# Design review: a nanobody against a Sulfurimonas STAS domain protein

The starting design is a 124-residue nanobody (VHH) directed at a STAS domain-containing protein from Sulfurimonas sp. Structures and outcomes here are all computed, with no affinity measured.

Target sequence: MLKIQRDYNDEYIVYKCMGSMNVNDLEKFESMIQEDIAKTYAFIFSFRYLHNIDADAVKFLHEVYVLGVNNACEMIISGLNMQVAIMIEVFRTDKLYTVKKNLIDAKEMLDSGYDEALYYS

Starting nanobody: QVQLQESGGGLVQTGGSLRLSCKASGRTSNIFRMAWSRQAPGKQREFVASIKWSSGRAYYSGSVKGRFTVSRDNAKETVYLQMNDLKPEDSAVYYCAAKVEEKEGGIPVIKLYWGRGTQVTVSS

This is the structural model for those sequences.
């Protein structure tokens, strides 16, 4: 069963995904993402506590990537274990998303870009 | 109700620079965010950079960070993308996007608008 903890600010949204992600979990997750997608410019999926993912869920992540780009969002995955990473790589989803080792690195990437715009506006 | 027009694309040699502009027109009073994405032939469209209109905070993809700079002119409702140290991998159609806060029945919503794109070609 998939559990999702949503954590967001003015700038980006973190989905902490826990347990297992399979086809039965996707409709509610998609509805949550659709509600949030217009409000942000970046999504981080934190998979630190995600133990496994099936093929339908990986296809869903591909569709979410396309949705995110079409909404001008940066799309990031962090915290992959070996088995989830293998699934992501088999479907080439790692060629789409920015992949970070952990949530701290993902947040640092987004937060550090912050200061550069202030120098040029 | 918002129209976006990109300009500034063209042909440039590796190591060169270009500056893209994107002007928003129409009902632009509540621009929330503007962004750049790009799409090369045979590839998925990818995020390049964005700027939050109220704060000026900018965000960059890892592939362009340190080389590209997004900036804004609130009075002209224009976003810019300064592209330095250009590489052949940067060749793409660059698209501007705007997220605009509008009201529908008194309820605020964010609407997304895209430009038609401008071609950037980086030669060896």
């Amino acid at each position: 069963m998939l559990k999702i903890q949503r954590d967001y600010n003015d700038e980006y949204i973190v989905y902490k995904c826990m347990g297992s992600m399979n086809v039965n979990d996707l409709e509610k997750f998609e509805s949550m993402i659709q509600e949030d997608i217009a409000k942000t410019y970046a999504f981080i999926f934190s998979f630190r506590y995600l133990h496994n993912i099936d093929a339908d869920a990986v296809k869903f992540l591909h569709e979410v990537y396309v949705l995110g780009v079409n909404n001008a969002c940066e799309m990031i995955i962090s915290g992959l274990n070996m088995q989830v990473a293998i699934m992501i790589e088999v479907f080439r989803t790692d060629k789409l998303y920015t992949v970070k080792k952990n949530l701290i690195d993902a947040k640092e990437m987004l937060d550090s870009g912050y200061d550069e715009a202030l120098y040029y506006s | 109700q918002v129209q976006l027009q990109e300009s500034g694309g063209g042909l440039v040699q590796t190591g060169g620079s270009l500056r893209l502009s994107c002007k928003a027109s129409g009902r632009t009073s509540n621009i929330f965010r503007m962004a750049w994405s790009r799409q090369a032939p045979g590839k998925q469209r990818e995020f390049v950079a964005s700027i939050k209109w109220s704060s000026g905070r900018a965000y960059y993809s890892g592939s362009v960070k340190g080389r590209f700079t997004v900036s804004r002119d609130n009075a002209k409702e224009t976003v810019y993308l300064q592209m330095n140290d250009l590489k052949p991998e940067d060749s793409a159609v660059y698209y501007c996007a705007a997220k605009v806060e509008e009201k529908e029945g008194g309820i605020p919503v964010i609407k997304l608008y895209w430009g038609r794109g401008t071609q950037v070609t980086v030669s060896s």

Numbering is sequential along each chain and follows no antibody scheme. Residues are the binder's unless marked as the target's.

CDR3 sits by the target loops around Thr40 and Ala72, with Lys99 hydrogen-bonding to their backbone. Arg33 of CDR1 rests on target Tyr41. In CDR2, Lys52 forms salt bridges with target Asp10 and Glu11, while Ala58 pairs backbones with target Tyr114. Framework residues Arg45 and Trp114 meet a target helix at Val69 and Asn70.

Each trial is made from, and compared with, the best design so far, called the reference.

## The Tyr41 patch and the edge of CDR2

Trial 1 is Arg33Ser, at a residue lying against target Tyr41. As a result of the replacement, predicted affinity holds, and the reference stays. Serine still reaches the ring, and Lys52 now joins it there while losing its salt bridge to target Asp10. A long side chain seems unnecessary at position 33.

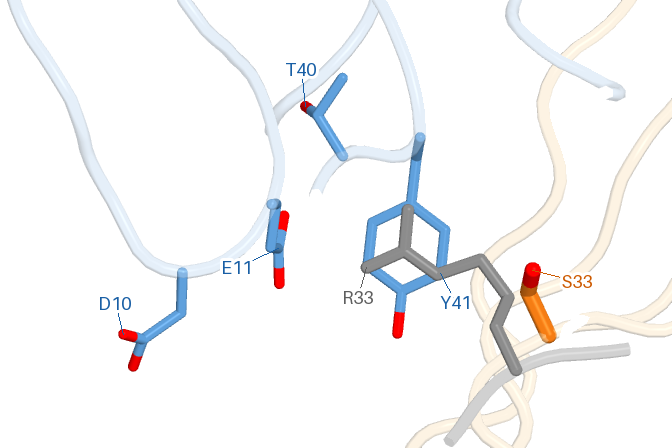
Arg33Ser near target Asp10, Glu11, Thr40 and Tyr41, with the old side chain gray, the new one orange and the target blue. The close-ups each come from a single predicted structure, whose polar contacts are dashed; the text goes by what most predictions agree on, which may be fewer bonds.

Trial 2 is Phe32Lys, where the CDR1 phenylalanine only grazes target Lys39. The replacement may render the binder more potent in the model, and it is carried forward. Lys32 merely brushes target Tyr41. Farther off, Tyr60 and Lys65 engage target Tyr114, and Tyr59 leaves target Tyr41. Local contacts explain little, so the benefit may lie in how the whole binder settles.

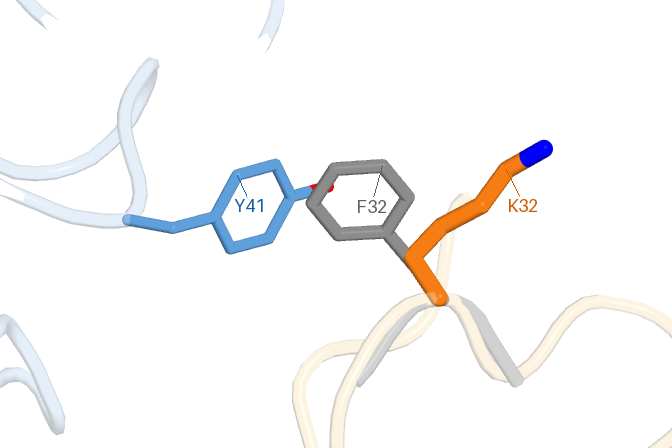
Phe32Lys beside target Tyr41, with the old binder laid onto the new pose.

Trial 3 is Arg57Asp/Ile110Val/Leu112Arg. Arg57 hydrogen-bonds to the backbone of target Asp111 and lies along target Ser112 and Gly113. In CDR3, Ile110 skims target Ala38 and Leu112 rests on target Asn71. The set is likely a large setback for predicted binding and is dropped. The model cannot place the variant reliably. An aspartate facing an acidic target loop could be repelled, but the three effects cannot be separated.

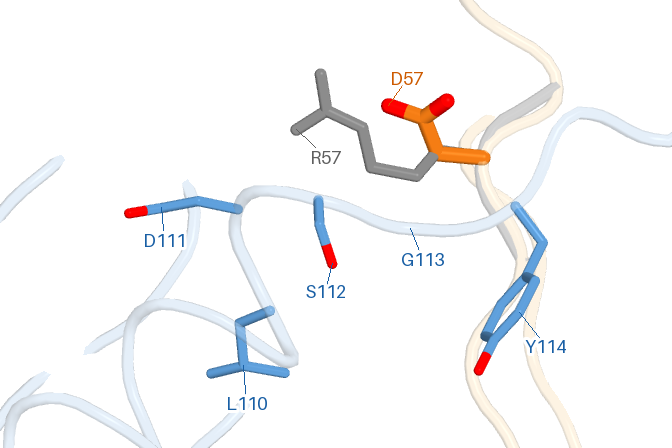
Arg57Asp beside target Leu110 through Tyr114, with the variant laid onto the earlier design's pose.

Trial 4 is Lys52Met, at a residue that both lies against target Glu11 and pairs with its charge. According to the prediction, the binder is no better or worse at holding the target, so lysine stays. Methionine keeps the contact without the salt bridge, suggesting that this ion pair adds little by itself.

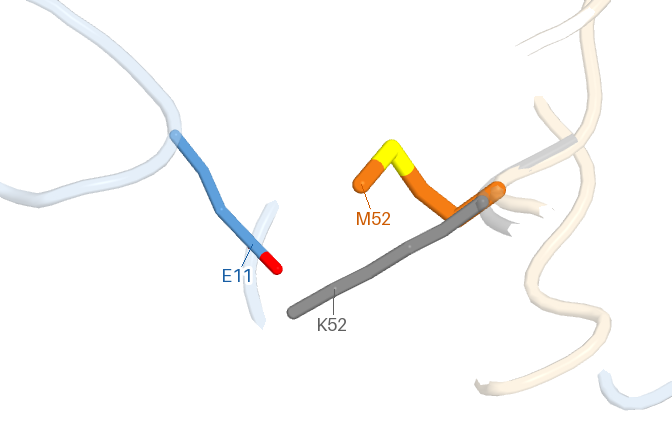
Lys52Met next to target Glu11.

Trial 5 is Arg57Lys, at the arginine running along target Asp111 to Gly113. With this replacement, predicted affinity increases, and the variant becomes the reference. Lysine trades those contacts for a salt bridge to target Asp115. Gly56 pairs backbones with target Glu116, and Ile110 reaches target Lys39 and Tyr41. The slimmer cation may let CDR2 fit more closely against the acidic loop.

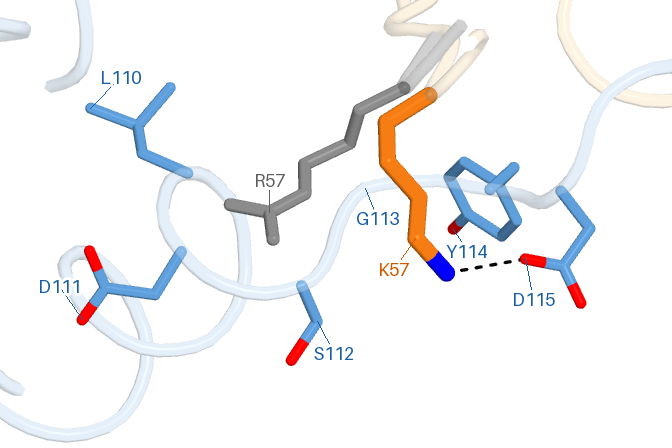
Arg57Lys along the target loop from Leu110 to Asp115.

## CDR3 and the acidic residues beside Tyr41

Trial 6 is Lys99Arg/Val109Ile/Ile110Val. Lys99 hydrogen-bonds to the backbone of target Thr40 and Asn71 and contacts target Tyr41 and Ala72. Val109 has no consistent partner, and Ile110 leans on target Lys39 and Tyr41. The set may render the binder much less potent, as modelled, and is not kept. Arg99 retains the hydrogen bonds and adds one to target Ile37, but loses target Ala72. Ile109 remains unengaged, and Val110 only grazes target Ala38. Conservative as these replacements look, together they appear to loosen the fit of CDR3.

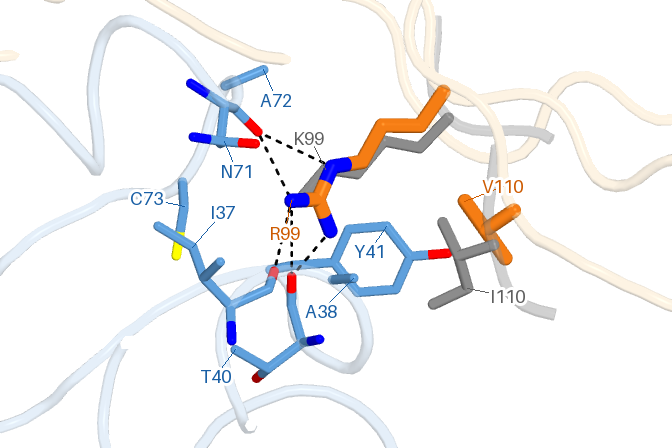
Lys99Arg and Ile110Val near target Ile37, Ala38, Thr40, Tyr41, Asn71 and Ala72.

Trial 7 is Tyr59Asn/Lys99Ile. Tyr59 lies on target Leu110 and Gly113 and hydrogen-bonds to the former's backbone, while Lys99 links target Thr40 and Asn71. The pair is likely a major setback in computed binding, and the reference stands. Ile99 still touches target Tyr41 and Ala72, but its side chain cannot donate hydrogen bonds. Asn59 bonds to target Glu74 instead, and Gly56 loses its backbone pairing. New bonds from Ser50 and Lys52 apparently cannot compensate, and either replacement could be responsible.

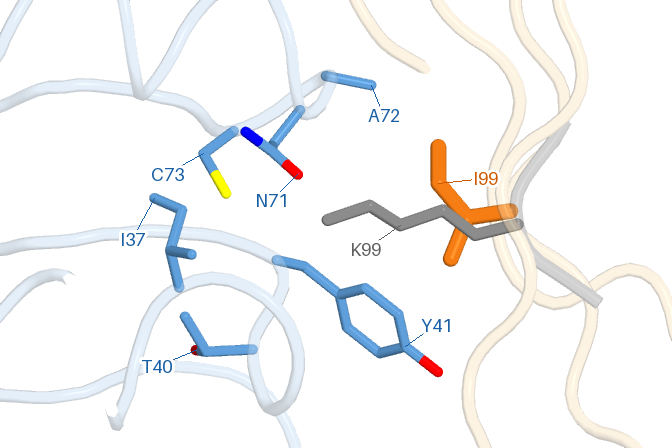
Lys99Ile among target Ile37, Thr40, Tyr41 and Asn71 through Cys73.

Trial 8 is Arg33Ser/Lys52Arg. Both original residues now form salt bridges with target Glu11, and Arg33 also rests on target Tyr41. The prediction makes the binder far better at holding the target, and both replacements are adopted. Arg52 bridges target Glu11 and Glu74 and lies against target Tyr41, which Ser33 still touches. Ser50 bonds to target Glu74 and Lys99 to the backbone of target Ala72, though Gly56 and Ile110 lose contacts. Arg33Ser was neutral earlier, which points toward arginine's broad guanidinium group at 52. Serine may still make room for it, since Lys52Arg is not tested alone.

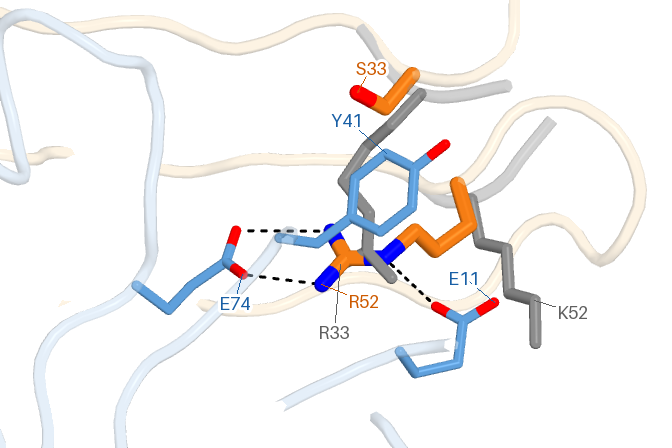
Lys52Arg and Arg33Ser with target Glu11, Tyr41 and Glu74.

Trial 9 is Lys32Asn/Ser33Leu/Lys57Val. Lys32 and Ser33 both contact target Tyr41, while Lys57 now bonds to the backbone of target Asp111 and lies on target Ser112. As a result of these replacements, predicted affinity falls sharply, and none is kept. The binder shifts position. Leu33 stays on the tyrosine, Asn32 hardly reaches it, and Val57 meets target Gly113. Ser50, Arg52 and Tyr59 all lose target Glu74, a plausible cost that cannot be traced to one replacement.

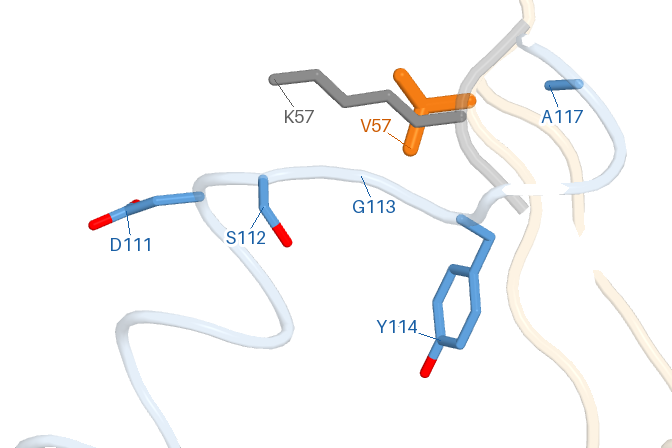
Lys57Val beside target Asp111 through Tyr114 and Ala117.

## The Ala38 loop and the Tyr114 segment

Trial 10 is Ala58Val/Ile107Gly/Ile110Phe. Ala58 pairs backbones with target Tyr114, Ile107 has no lasting contact, and Ile110 just brushes target Tyr41. The set may render the binder more potent by prediction, and it becomes the reference. Phe110 spreads across target Ala38 through Tyr41 and bonds backbone to backbone with that alanine. Val58 keeps its pairing and adds contact with target Tyr114 and Glu116, while Gly107 stays unengaged. Gly56 and Val70 pair with the backbone of target Glu116 and Ala117, respectively. Fuller packing at both sites could contribute.

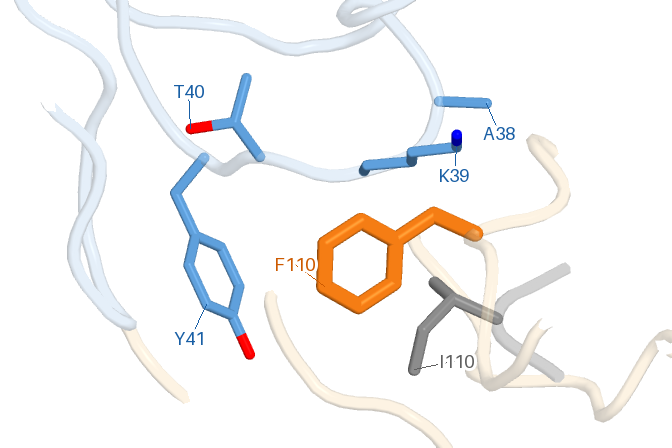
Ile110Phe against target Ala38, Lys39, Thr40 and Tyr41.

Trial 11 is Leu112Trp, where leucine rests on target Asn71 and Ala72. This is likely a setback for modelled affinity, so leucine remains. Tryptophan keeps target Asn71, reaches target Ala38 and bonds to the backbone of target Asn70, but leaves target Ala72. Elsewhere, Gln44 loses target Leu96, Tyr59 loses target Glu74, and Lys57 gives up its hydrogen bond. The bulky ring may gain its local contacts by unseating the rest of the binder.

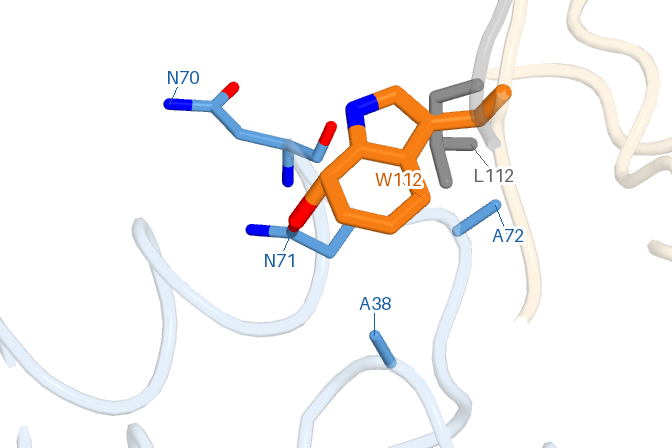
Leu112Trp near target Ala38, Asn70, Asn71 and Ala72.

Trial 12 is Lys99Gln. The lysine now bonds to the backbone of target Thr40, Asn71 and Ala72, and contacts target Tyr41. According to the prediction, the binder is worse at holding the target, and the replacement is set aside. Glutamine keeps the bonds to target Thr40 and Asn71 but loses the one to target Ala72, along with the tyrosine contact. Lys57 also moves from target Ser112 to Asp115. A shorter, neutral donor probably serves these backbone carbonyls less well than an ammonium group.

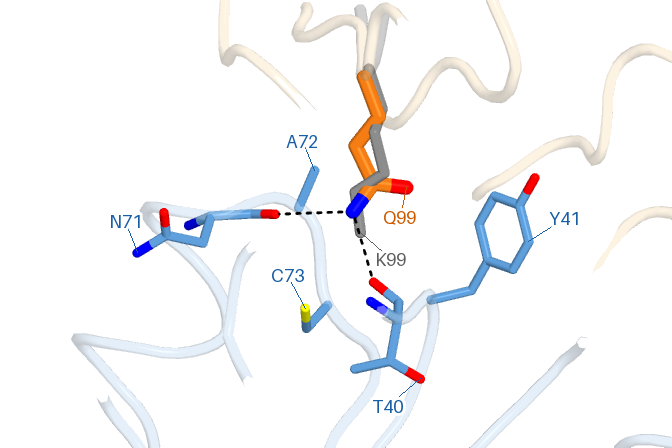
Lys99Gln among target Thr40, Tyr41 and Asn71 through Cys73.

Trial 13 is Lys57Ile/Val58Arg/Tyr59Lys. Lys57 bonds to the backbone of target Ser112, Val58 lies along target Tyr114 and Glu116, and Tyr59 spans target Glu74, Leu110 and Gly113. With these replacements, computed affinity drops steeply, and the reference is unchanged. Ile57 meets only target Gly113, and Arg58 scarcely reaches target Tyr114. Lys59 still touches target Glu74 and Leu110, without a hydrogen bond. The stretch loses its backbone bonds, and framework contacts from Gln44, Glu46 and Phe47 go too. This suggests that CDR2 helps seat the whole binder.

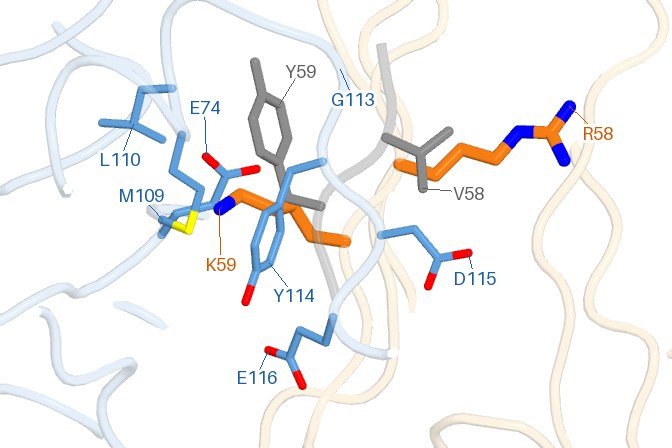
Tyr59Lys and Val58Arg near target Glu74, Met109, Leu110 and Gly113 through Glu116.

## The backbone site around Ala72 and its rim

Trial 14 is Lys99Glu, at the residue bonded to target Thr40, Asn71 and Ala72. In the model, this may render the binder far less potent, so lysine is retained. No dependable binding arrangement emerges. A carboxylate cannot donate hydrogen bonds to carbonyl oxygens and is probably repelled by them.

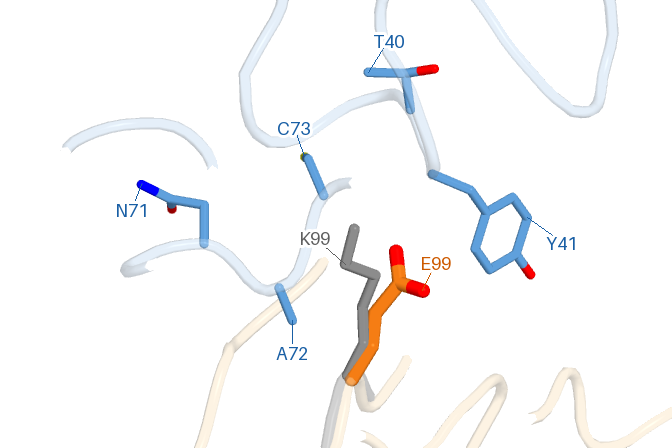
Lys99Glu near target Thr40, Tyr41 and Asn71 through Cys73, with the variant laid onto the earlier design's pose.

Trial 15 is Phe110Val, where the ring covers target Ala38 through Tyr41. The replacement is likely a setback in predicted binding and is dropped. Valine keeps no stable contact, and even the backbone bond disappears. This supports a role for the phenylalanine itself, whose packing may hold the main chain in place.

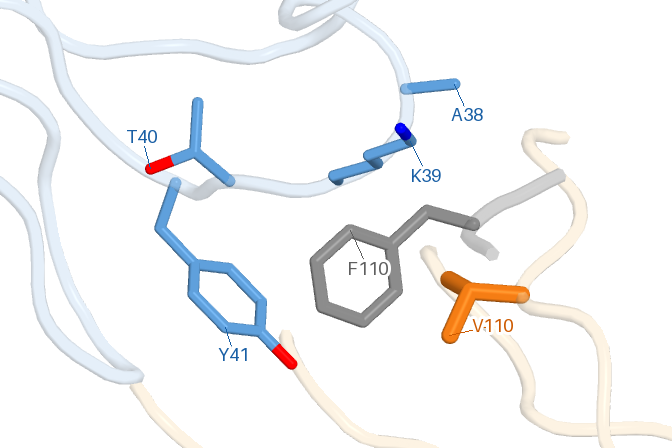
Phe110Val beside target Ala38, Lys39, Thr40 and Tyr41.

Trial 16 is Ala35Tyr/Ala97Arg/Lys99Gly. Both alanines lightly touch target Ala72, next to the backbone bonds of Lys99. The prediction leaves the binder much worse at holding the target, and the reference stands. The variant has no trustworthy placement. Glycine removes the lysine's side chain, and the larger residues may crowd target Ala72, but their shares are unknown.

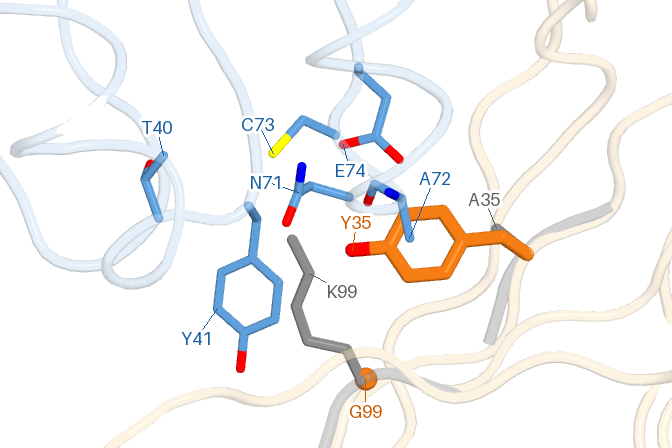
Lys99Gly and Ala35Tyr near target Thr40, Tyr41 and Asn71 through Glu74, with the variant laid onto the earlier design's pose.

## The whole interface

The best design comes from trial 10 and carries Phe32Lys/Arg33Ser/Lys52Arg/Arg57Lys/Ala58Val/Ile107Gly/Ile110Phe. Its interface is modelled with confidence, and it is predicted to bind far better than the start.

Best design: QVQLQESGGGLVQTGGSLRLSCKASGRTSNIKSMAWSRQAPGKQREFVASIRWSSGKVYYSGSVKGRFTVSRDNAKETVYLQMNDLKPEDSAVYYCAAKVEEKEGGGPVFKLYWGRGTQVTVSS

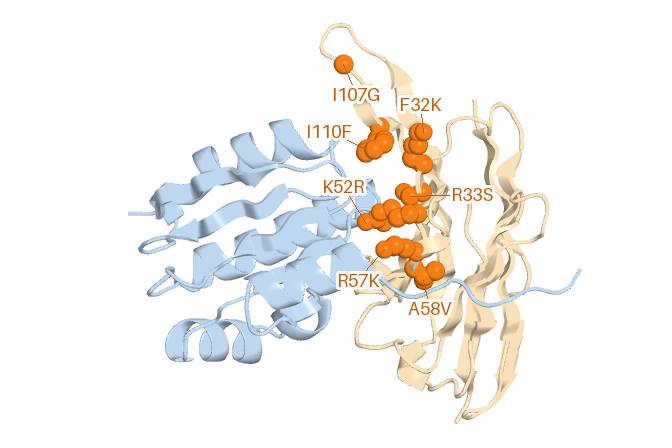
The whole final complex, with the target pale blue, the binder pale orange and side chains that differ from the start as orange spheres.

The predictions favor a long, positively charged donor at 99, specifically lysine, facing the backbone of target Thr40, Asn71 and Ala72. They favor arginine at 52, alongside a small serine at 33, to span target Glu11 and Glu74. Target Tyr41 is a shared packing surface, met by these residues, Lys32 and a large aromatic at 110.

Along target Leu110 to Glu116, they favor lysine at 57, a compact residue at 58 that preserves backbone pairing, and tyrosine at 59. Framework residues 44 to 47 and Trp114 complete the interface, though none is varied here.

The predictions argue against an acidic or neutral residue at 99, valine at 110 and tryptophan at 112. On weaker evidence from combined replacements, they also discourage acidic or aliphatic residues at 57 and bulk at 35 and 97.